Mutations in a minibinder designed against a DUF3515 domain-containing protein

The target was a DUF3515 domain-containing protein from Actinomadura craniellae.

Target sequence: MLAGLPAGCGAGAVQVPDTSPDPAAARLCAGLRLPARVHGQERRDVEPESPRTAAWGTPAIALRCGVPRPPLLRPTSQLVTVNGVNWFPQPPGRPVTFTAVGRQAYVEVTVPPRYHPAGDVLVELGDAIKTTVPELPEGRI

Starting binder sequence: DKEYEMLSFLLENFPGAKLKEYTIPRIRDEDGNIYKLRLRLFFETKKYKVTKSFIFKDKEEIDEFLKLLK

In silico complex, binder last:
């Protein structure tokens, strides 16, 4: 197999792995109304094309809707709630990946360090998630 | 103190966050016994509301942690 992925960064479509959610989660993900700009960055084409993924800027802020429950997520995990959206940050000390949890689909957002502080990104994408992806029953994540 | 350091790194991502309130709900095991305490901190900025939780074994640990926030 090839030693690296084909180079797509900055030259064309962003390589964002697709997701394979169950039909209910896929339907919710397809309903996301994602902004044309996030943190001032313009939306970019993604490969493979998917209604469940999106990217902005260079390096890319990336969103993947319908990812599996994060393997490291525990009932006692340290979450950050921003405007009613619960985020599971990874790695915990200096996170670059924030997964929305406690909803009927898991939505993974990757925020390259150049766009930190990441709060504005989480608010903007969280607003879209909050509108479309309902919460799980109280206490579930 | 790892909890304070984790909170500091988190708040770097939400500049201007000010602590507005906190709660200390109990975490119970399957038999209903108090297992741990959860400190929930509620922060606000001009733009958004941020909540962060930590788990402690008892109130004394929480009280020590809260002193570090002041």
């Amino acid at each position: 197999m090839l030693a690296g992925l084909p180079a797509g960064c900055g030259a064309g479509a962003v390589q964002v792995p697709d997701t394979s959610p169950d039909p209910a989660a896929a339907r919710l993900c397809a309903g996301l109304r994602l902004p044309a700009r996030v943190h001032g960055q313009e939306r970019r084409d993604v490969e493979p094309e998917s209604p469940r993924t999106a990217a902005w800027g260079t390096p890319a802020i990336a969103l993947r809707c319908g990812v599996p429950r994060p393997p490291l997520l525990r009932p006692t995990s340290q979450l950050v709630t921003v405007n009613g959206v619960n985020w599971f940050p990874q790695p915990p000390g200096r996170p670059v990946t924030f997964t929305a949890v406690g909803r009927q689909a898991y939505v993974e957002v990757t925020v390259p360090p150049r766009y930190h502080p990441a709060g504005d990104v989480l608010v903007e994408l969280g607003d879209a998630i909050k509108t479309t992806v309902p919460e799980l029953p109280e206490g579930r994540i | 103190d790892k909890e304070y350091e984790m909170l500091s790194f988190l708040l770097e991502n939400f500049p201007g966050a000010k602590l507005k309130e906190y709660t200390i709900p109990r975490i119970r095991d399957e038999d209903g016994n108090i297992y741990k305490l959860r400190l929930r901190l509620f922060f606000e900025t001009k733009k958004y509301k941020v909540t962060k939780s930590f788990i402690f074994k008892d109130k004394e640990e929480i009280d020590e942690f809260l002193k570090l926030l002041k």

All structures and binding effects described here were predicted by computation, and none was measured in the laboratory.

Trial 1. N13G/P15Q changed the end of the binder's first helix and the following loop. Asn13 had packed against target Pro117 and Ala118 and hydrogen-bonded to the backbone of Ala118 and Gly119, while Pro15 lay against target Pro117. Predicted binding was reduced relative to the starting design. The mutant could not be placed reliably on the target. Losing the asparagine side chain or loosening the backbone at either position may have been responsible.

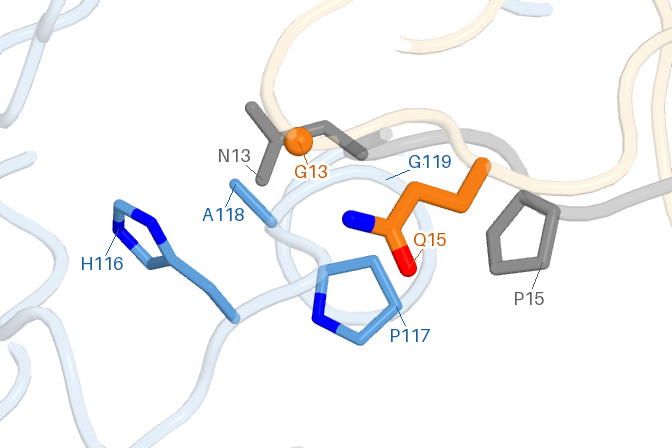
N13G/P15Q beside target His116, Pro117, Ala118 and Gly119, with old side chains in gray, new ones in orange and target residues in blue. Here and below, any dashes link polar atoms that lie close in one sampled model; the text counts only contacts that most of the models share.

Trial 2. In L10M/E12K/K52R, binder Leu10 had rested on target Val80, Glu12 had grazed Pro117, and Lys52, in the fourth strand, had lain against Leu79 and Val80. Predicted binding was essentially unchanged, and the starting design remained the current lead. The modelled complex was too uncertain to show what the new side chains did.

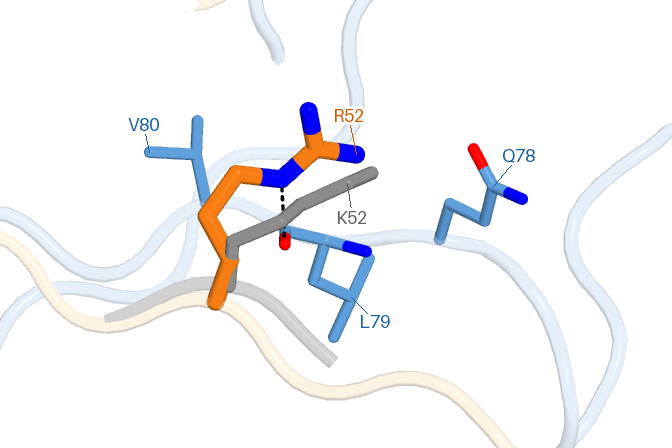
K52R with target Gln78, Leu79 and Val80.

Trial 3. F9T/K47R replaced helix residue Phe9, which lightly touched target Gly93 and Arg94, and loop residue Lys47, which formed a salt bridge with target Asp120. The predicted effect was neutral. Thr9 packed against the same target loop and Arg47 kept the salt bridge, suggesting that either positive side chain could serve.

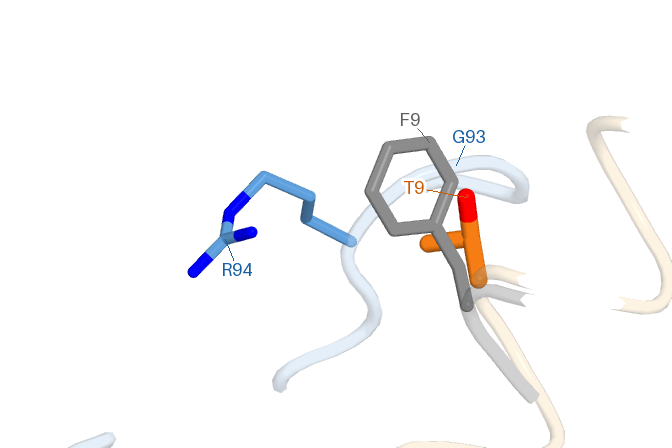
F9T with target Gly93 and Arg94.

Trial 4. I27V shortened a residue in the binder's second strand that had no persistent contact with the target. The mutant scored level with the current lead in predicted binding. Val27 also stayed clear of the target, and the disappearance of the contact between binder Leu10 and target Val80 carried no evident cost.

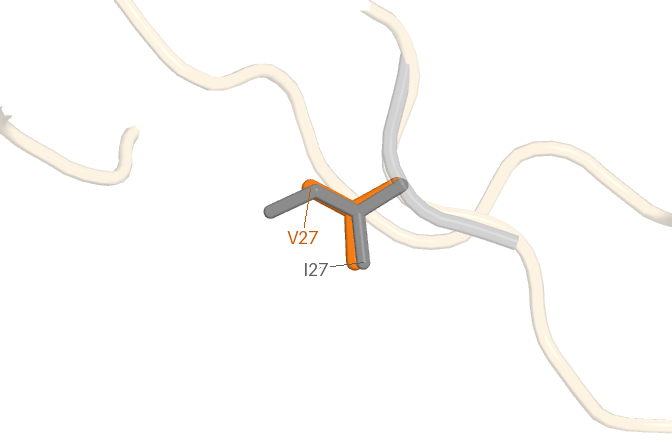
I27V, with the old binder overlaid on the new pose and no target residue near enough to draw.

Trial 5. Y48L/T51H/F54T altered the binder's fourth strand and the loop before it. Tyr48 had packed on target Val123, Thr51 had paired backbones with Thr81, and Phe54 had rested on Gln78. The predicted effect was negative. No dependable binding geometry emerged. Removing the aromatic rings may have cost packing, but the mutations could not be separated here.

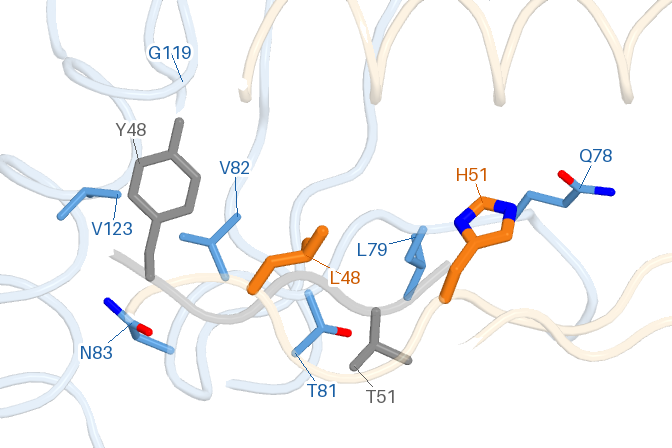
T51H and Y48L with target Gln78, Leu79, Thr81, Val82, Asn83, Gly119 and Val123.

Trial 6. F9K placed a charge where binder Phe9 had brushed target Gly93 and Arg94. Predicted binding was about the same. Lys9 packed on Gly93, and this position appeared not to need a ring. As in trial 3, binder Phe14 gained contact with target Leu122 and Tyr48 with Gly119, while Asn13 lost contact with Pro117.

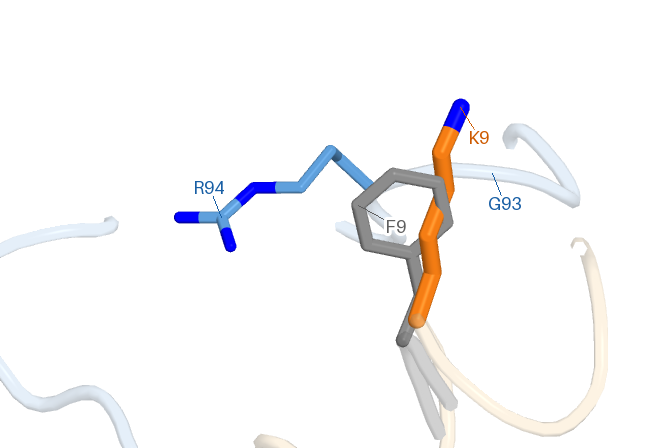
F9K with target Gly93 and Arg94.

Trial 7. F54E substituted an acid for the binder ring lying on target Gln78. The mutation was expected to leave affinity much as it was and was not kept. The binder's placement became uncertain, so it was unclear whether glutamate had replaced the ring's contact.

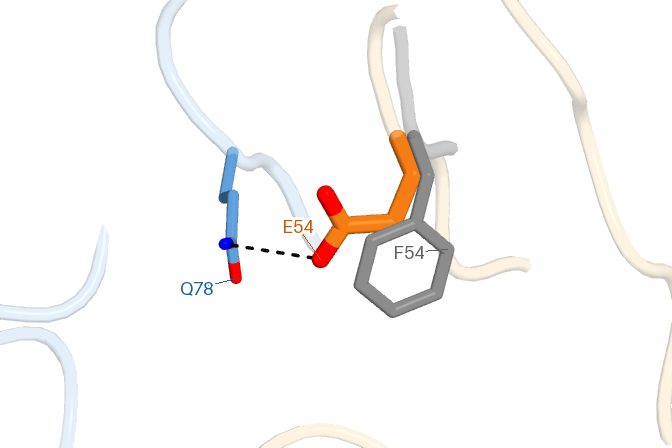
F54E with target Gln78.

Trial 8. S53Q/F54H changed neighbors in the binder's fourth strand: Ser53, in marginal contact with target Gln78 and Leu79, and Phe54, packed on Gln78. The predicted effect was negligible, and the starting design stayed in place. The model was again too ambiguous to assign new contacts.

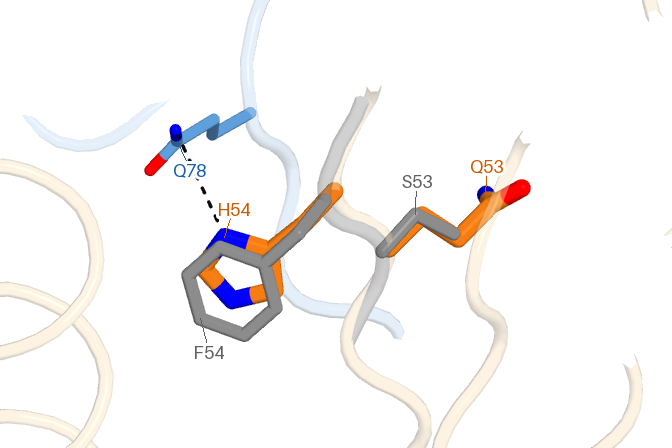
F54H and S53Q with target Gln78.

Trial 9. L10Q introduced an amide into the binder's helix where leucine had packed on target Val80. Predicted binding was improved, and this mutant became the current lead. Gln10 hydrogen-bonded to the backbone of target Pro92, probably supplying a partner for a loop carbonyl that leucine could not satisfy. The accompanying shifts at binder Asn13, Phe14 and Tyr48 had also occurred in the neutral trials 3 and 6, making the new hydrogen bond the likelier explanation.

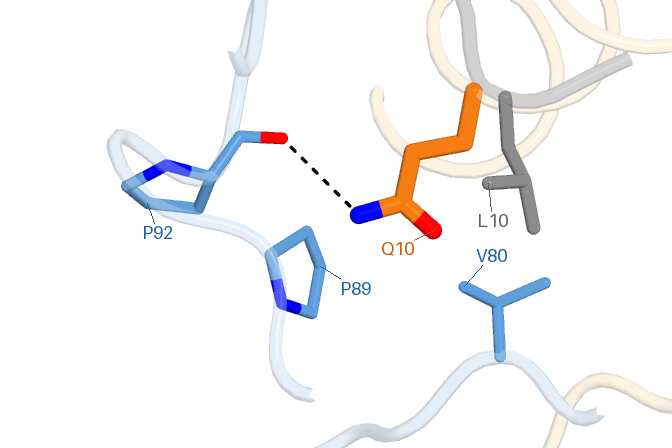
L10Q with target Val80, Pro89 and Pro92.

Trial 10. T51I changed the binder strand residue whose backbone paired with target Thr81. Predicted binding was unchanged, and the mutation was not retained. Ile51 preserved the pairing, as might be expected of another beta-branched residue, and added packing on Thr81 that apparently counted for little alone.

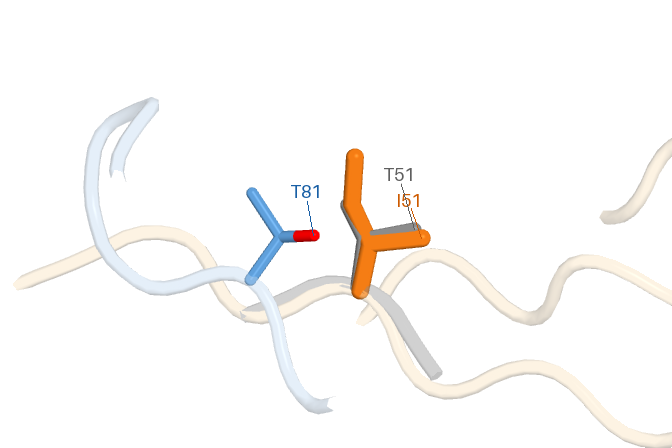
T51I with target Thr81.

Trial 11. In F14H/Y48Q/V50L, binder Phe14 had packed on target Val80, Val82, Gly119 and Leu122, and Tyr48 on Val82, Gly119 and Val123. Val50 had only skimmed Val80 and Thr81. The mutant scored far below the current lead in predicted binding, and no reliable complex was obtained. The two rings had covered a largely hydrophobic patch between a target strand and helix, which smaller, more polar residues probably suited poorly.

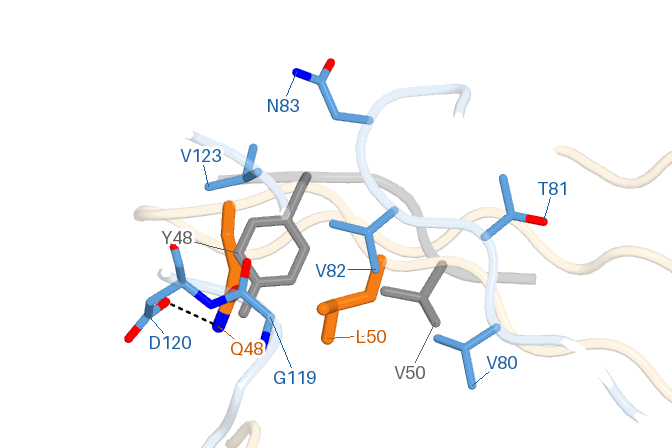
Y48Q and V50L with target Val80, Thr81, Val82, Asn83, Gly119, Asp120 and Val123.

Trial 12. Y48L alone replaced the binder tyrosine lying on target Val82, Gly119 and Val123. It was expected to reduce affinity sharply. The binder's position was left unresolved, but the single mutation showed that hydrophobicity was not enough in the model. A long, flat ring may be needed to lie over Gly119 and reach the valines. This could also have contributed to the losses in trials 5 and 11.

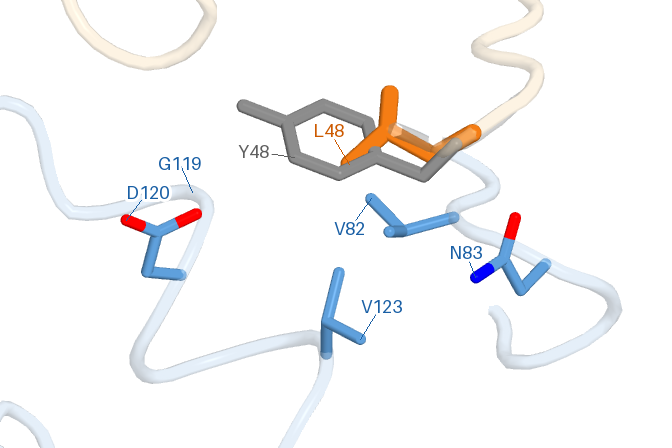
Y48L with target Val82, Asn83, Gly119, Asp120 and Val123.

Trial 13. K49H/F54A changed both ends of the binder's fourth strand, where the Lys49 backbone had hydrogen-bonded to target Asn83 and Phe54 had packed on Gln78. The predicted effect was negative. With no trustworthy model of the complex, disturbed strand pairing could not be distinguished from lost packing.

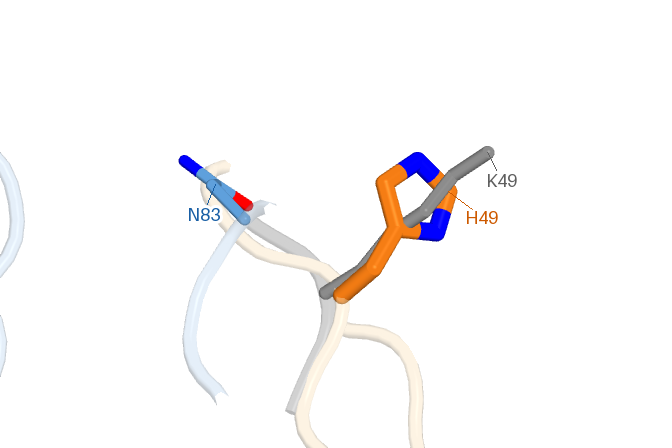
K49H with target Asn83.

Trial 14. F14M/F54A removed the binder's Phe14 ring from target Val80, Val82, Gly119 and Leu122, and its Phe54 ring from Gln78. Predicted binding was greatly reduced, and the binding geometry was uncertain. The drop exceeded that in trial 13, which shared F54A, hinting that flexible methionine was a poor substitute for Phe14. Neither mutation was tested alone.

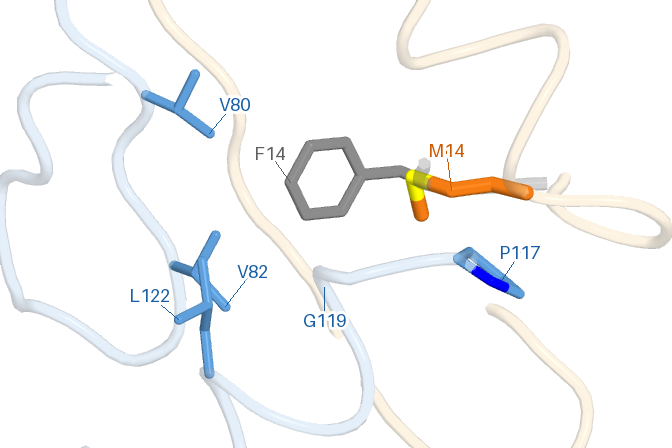
F14M with target Val80, Val82, Pro117, Gly119 and Leu122.

Trial 15. K52F/I55A replaced binder Lys52, by now only loosely touching target Gln78, Leu79 and Val80, and Ile55, which packed on Thr76. The predicted effect was strongly positive, and both mutations joined L10Q in the current lead. Phe52 packed on Val80, while Ala55 kept contact with Thr76. Binder Gln10 gained a hydrogen bond to target Gln78 and packing on Pro95, and Asn13 hydrogen-bonded to His116, although Phe14 lost contact with Leu122. Covering nonpolar Val80 with a ring instead of a charged side chain was a plausible cause, but I55A may have contributed.

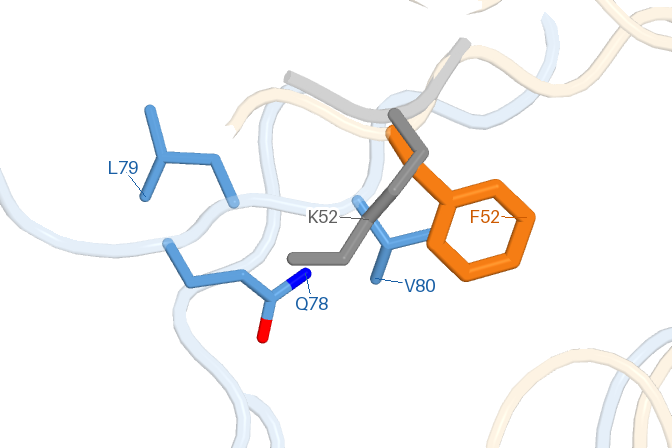
K52F with target Gln78, Leu79 and Val80.

Trial 16. F54T put a small, branched residue where binder Phe54 lay on target Gln78. The mutant scored below the current lead in predicted binding. Thr54 still touched Gln78 and binder Met6 gained contact with target Gly93, but binder Tyr35 lost its packing on target Thr76. Since glutamate and histidine had been tolerated in an earlier background, the cause may have been insufficient reach rather than loss of aromaticity.

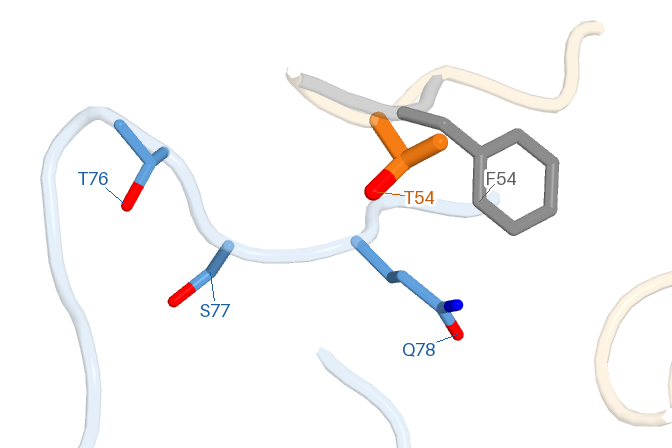
F54T with target Thr76, Ser77 and Gln78.

Trial 17. M6I/T51I/S53I changed binder helix residue Met6, which packed on target Pro92, and strand residues Thr51 and Ser53, which paired backbones with Thr81 and Leu79, respectively. The combination was expected to enhance affinity and became the current lead. Ile6 touched both Gln78 and Pro92, while Ile51 and Ile53 kept the pairing and packed on their partners. The binder's Lys47 backbone gained a hydrogen bond to target Asn83, as did Tyr48 to Asp120, while Arg38 lost one to the Ser77 backbone. Added packing and isoleucine's preference for strands may have helped, although T51I alone had been neutral and no single mutation could be credited.

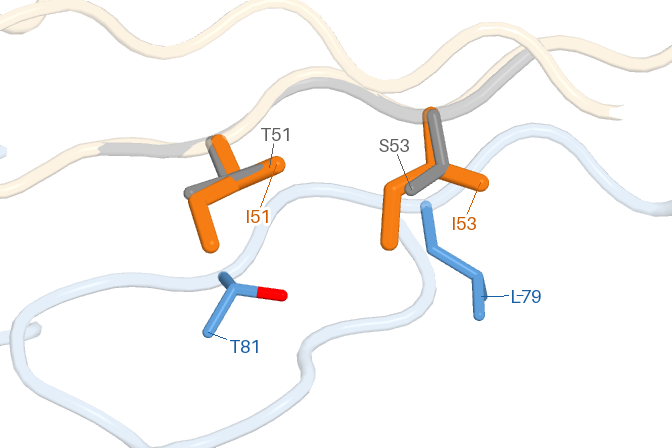
S53I and T51I with target Leu79 and Thr81.

Trial 18. In F9N/G32K/I53T, binder Phe9 had packed on target Gly93 and Arg94, loop residue Gly32 had no lasting target contact, and Ile53 had paired with and packed on Leu79. Predicted binding was unchanged, so the current lead stood. Asn9 hydrogen-bonded to Arg94 and the Gly93 backbone, Lys32 stayed off the target, and Thr53 kept the pairing without the packing. Hydrogen bonds from binder Asn13 to target His116 and from Lys47 to Asn83 disappeared, so gains and losses may have cancelled.

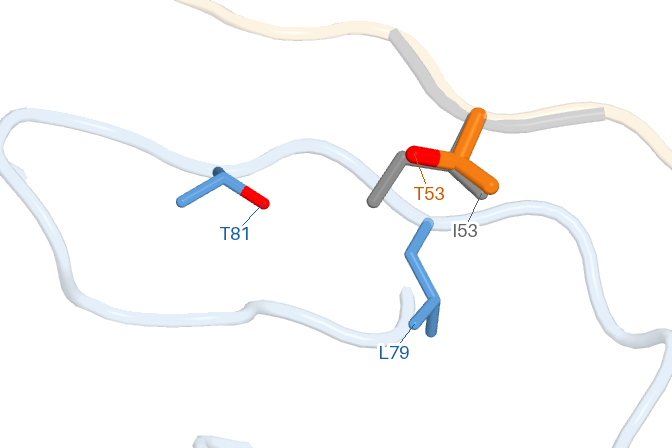
I53T with target Leu79 and Thr81.

Trial 19. I6L/K49F replaced binder Ile6, packed on target Gln78 and Pro92, and Lys49, whose backbone hydrogen-bonded to Asn83. The predicted effect was strongly negative. Leu6 retained only the Pro92 contact, and Phe49 merely grazed target Thr81, Val82 and Asn83, without the former hydrogen bonds. Binder Asn13, Lys47 and Tyr48 also lost hydrogen bonds to target His116, Asn83 and Asp120, respectively. The new ring may have disturbed this end of the strand pairing, although a contribution from I6L could not be excluded.

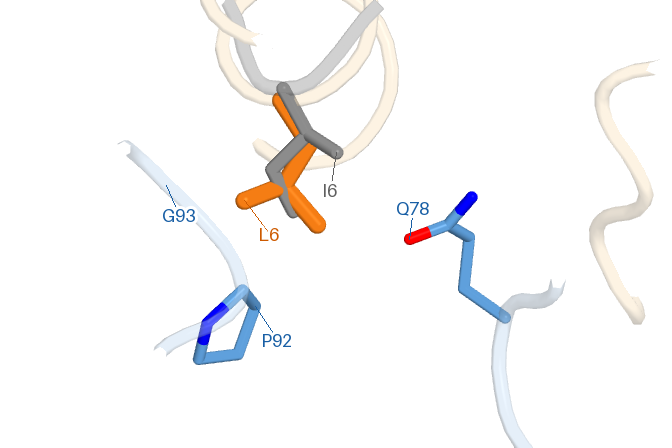
I6L with target Gln78, Pro92 and Gly93.

The best design was that of trial 17, carrying M6I/L10Q/T51I/K52F/S53I/I55A. It scored far above the starting design in predicted binding, and its interface was modelled with confidence.

Final binder sequence: DKEYEILSFQLENFPGAKLKEYTIPRIRDEDGNIYKLRLRLFFETKKYKVIFIFAFKDKEEIDEFLKLLK

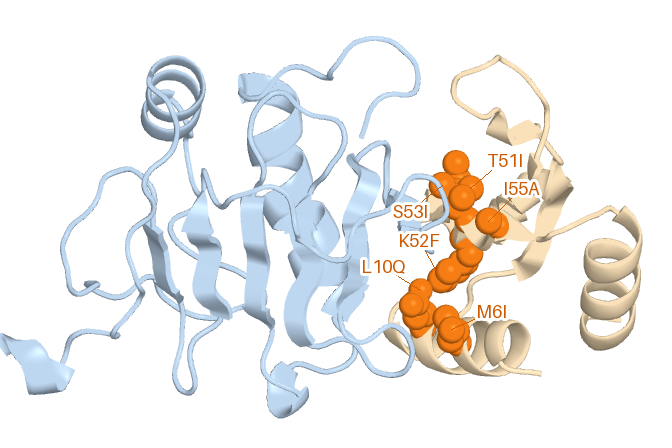
The final complex, with the target in pale blue, the binder in pale orange and side chains that differ from the start as orange spheres.

The predictions favored a binder that paired a strand with target Leu79, Thr81 and Asn83 through the backbone of positions 53, 51 and 49, and covered the adjoining hydrophobic surface with aromatic rings. Binder Tyr48 lay over target Gly119 and Val123 and hydrogen-bonded to Asp120, Phe14 covered Val80, Val82 and Gly119, and Phe52 rested on Val80. The evidence for a specific ring was firmest at position 48, since the other two were changed only in combinations. Beta-branched residues suited binder positions 51 and 53, and the best design also had isoleucine at 6 and alanine at 55.

Around this core, the predictions favored polar partners: binder Gln10 for target Gln78 and the Pro92 backbone, Asn13 for His116 and the Ala118 and Gly119 backbone, and a positive residue at 47 for Asp120. Binder position 9 tolerated varied side chains. The clearest changes to avoid were leucine at 48 and threonine at 54. Predicted binding also fell in every combination that replaced Phe14, put a ring in place of Lys49, or removed Asn13 and Pro15 together.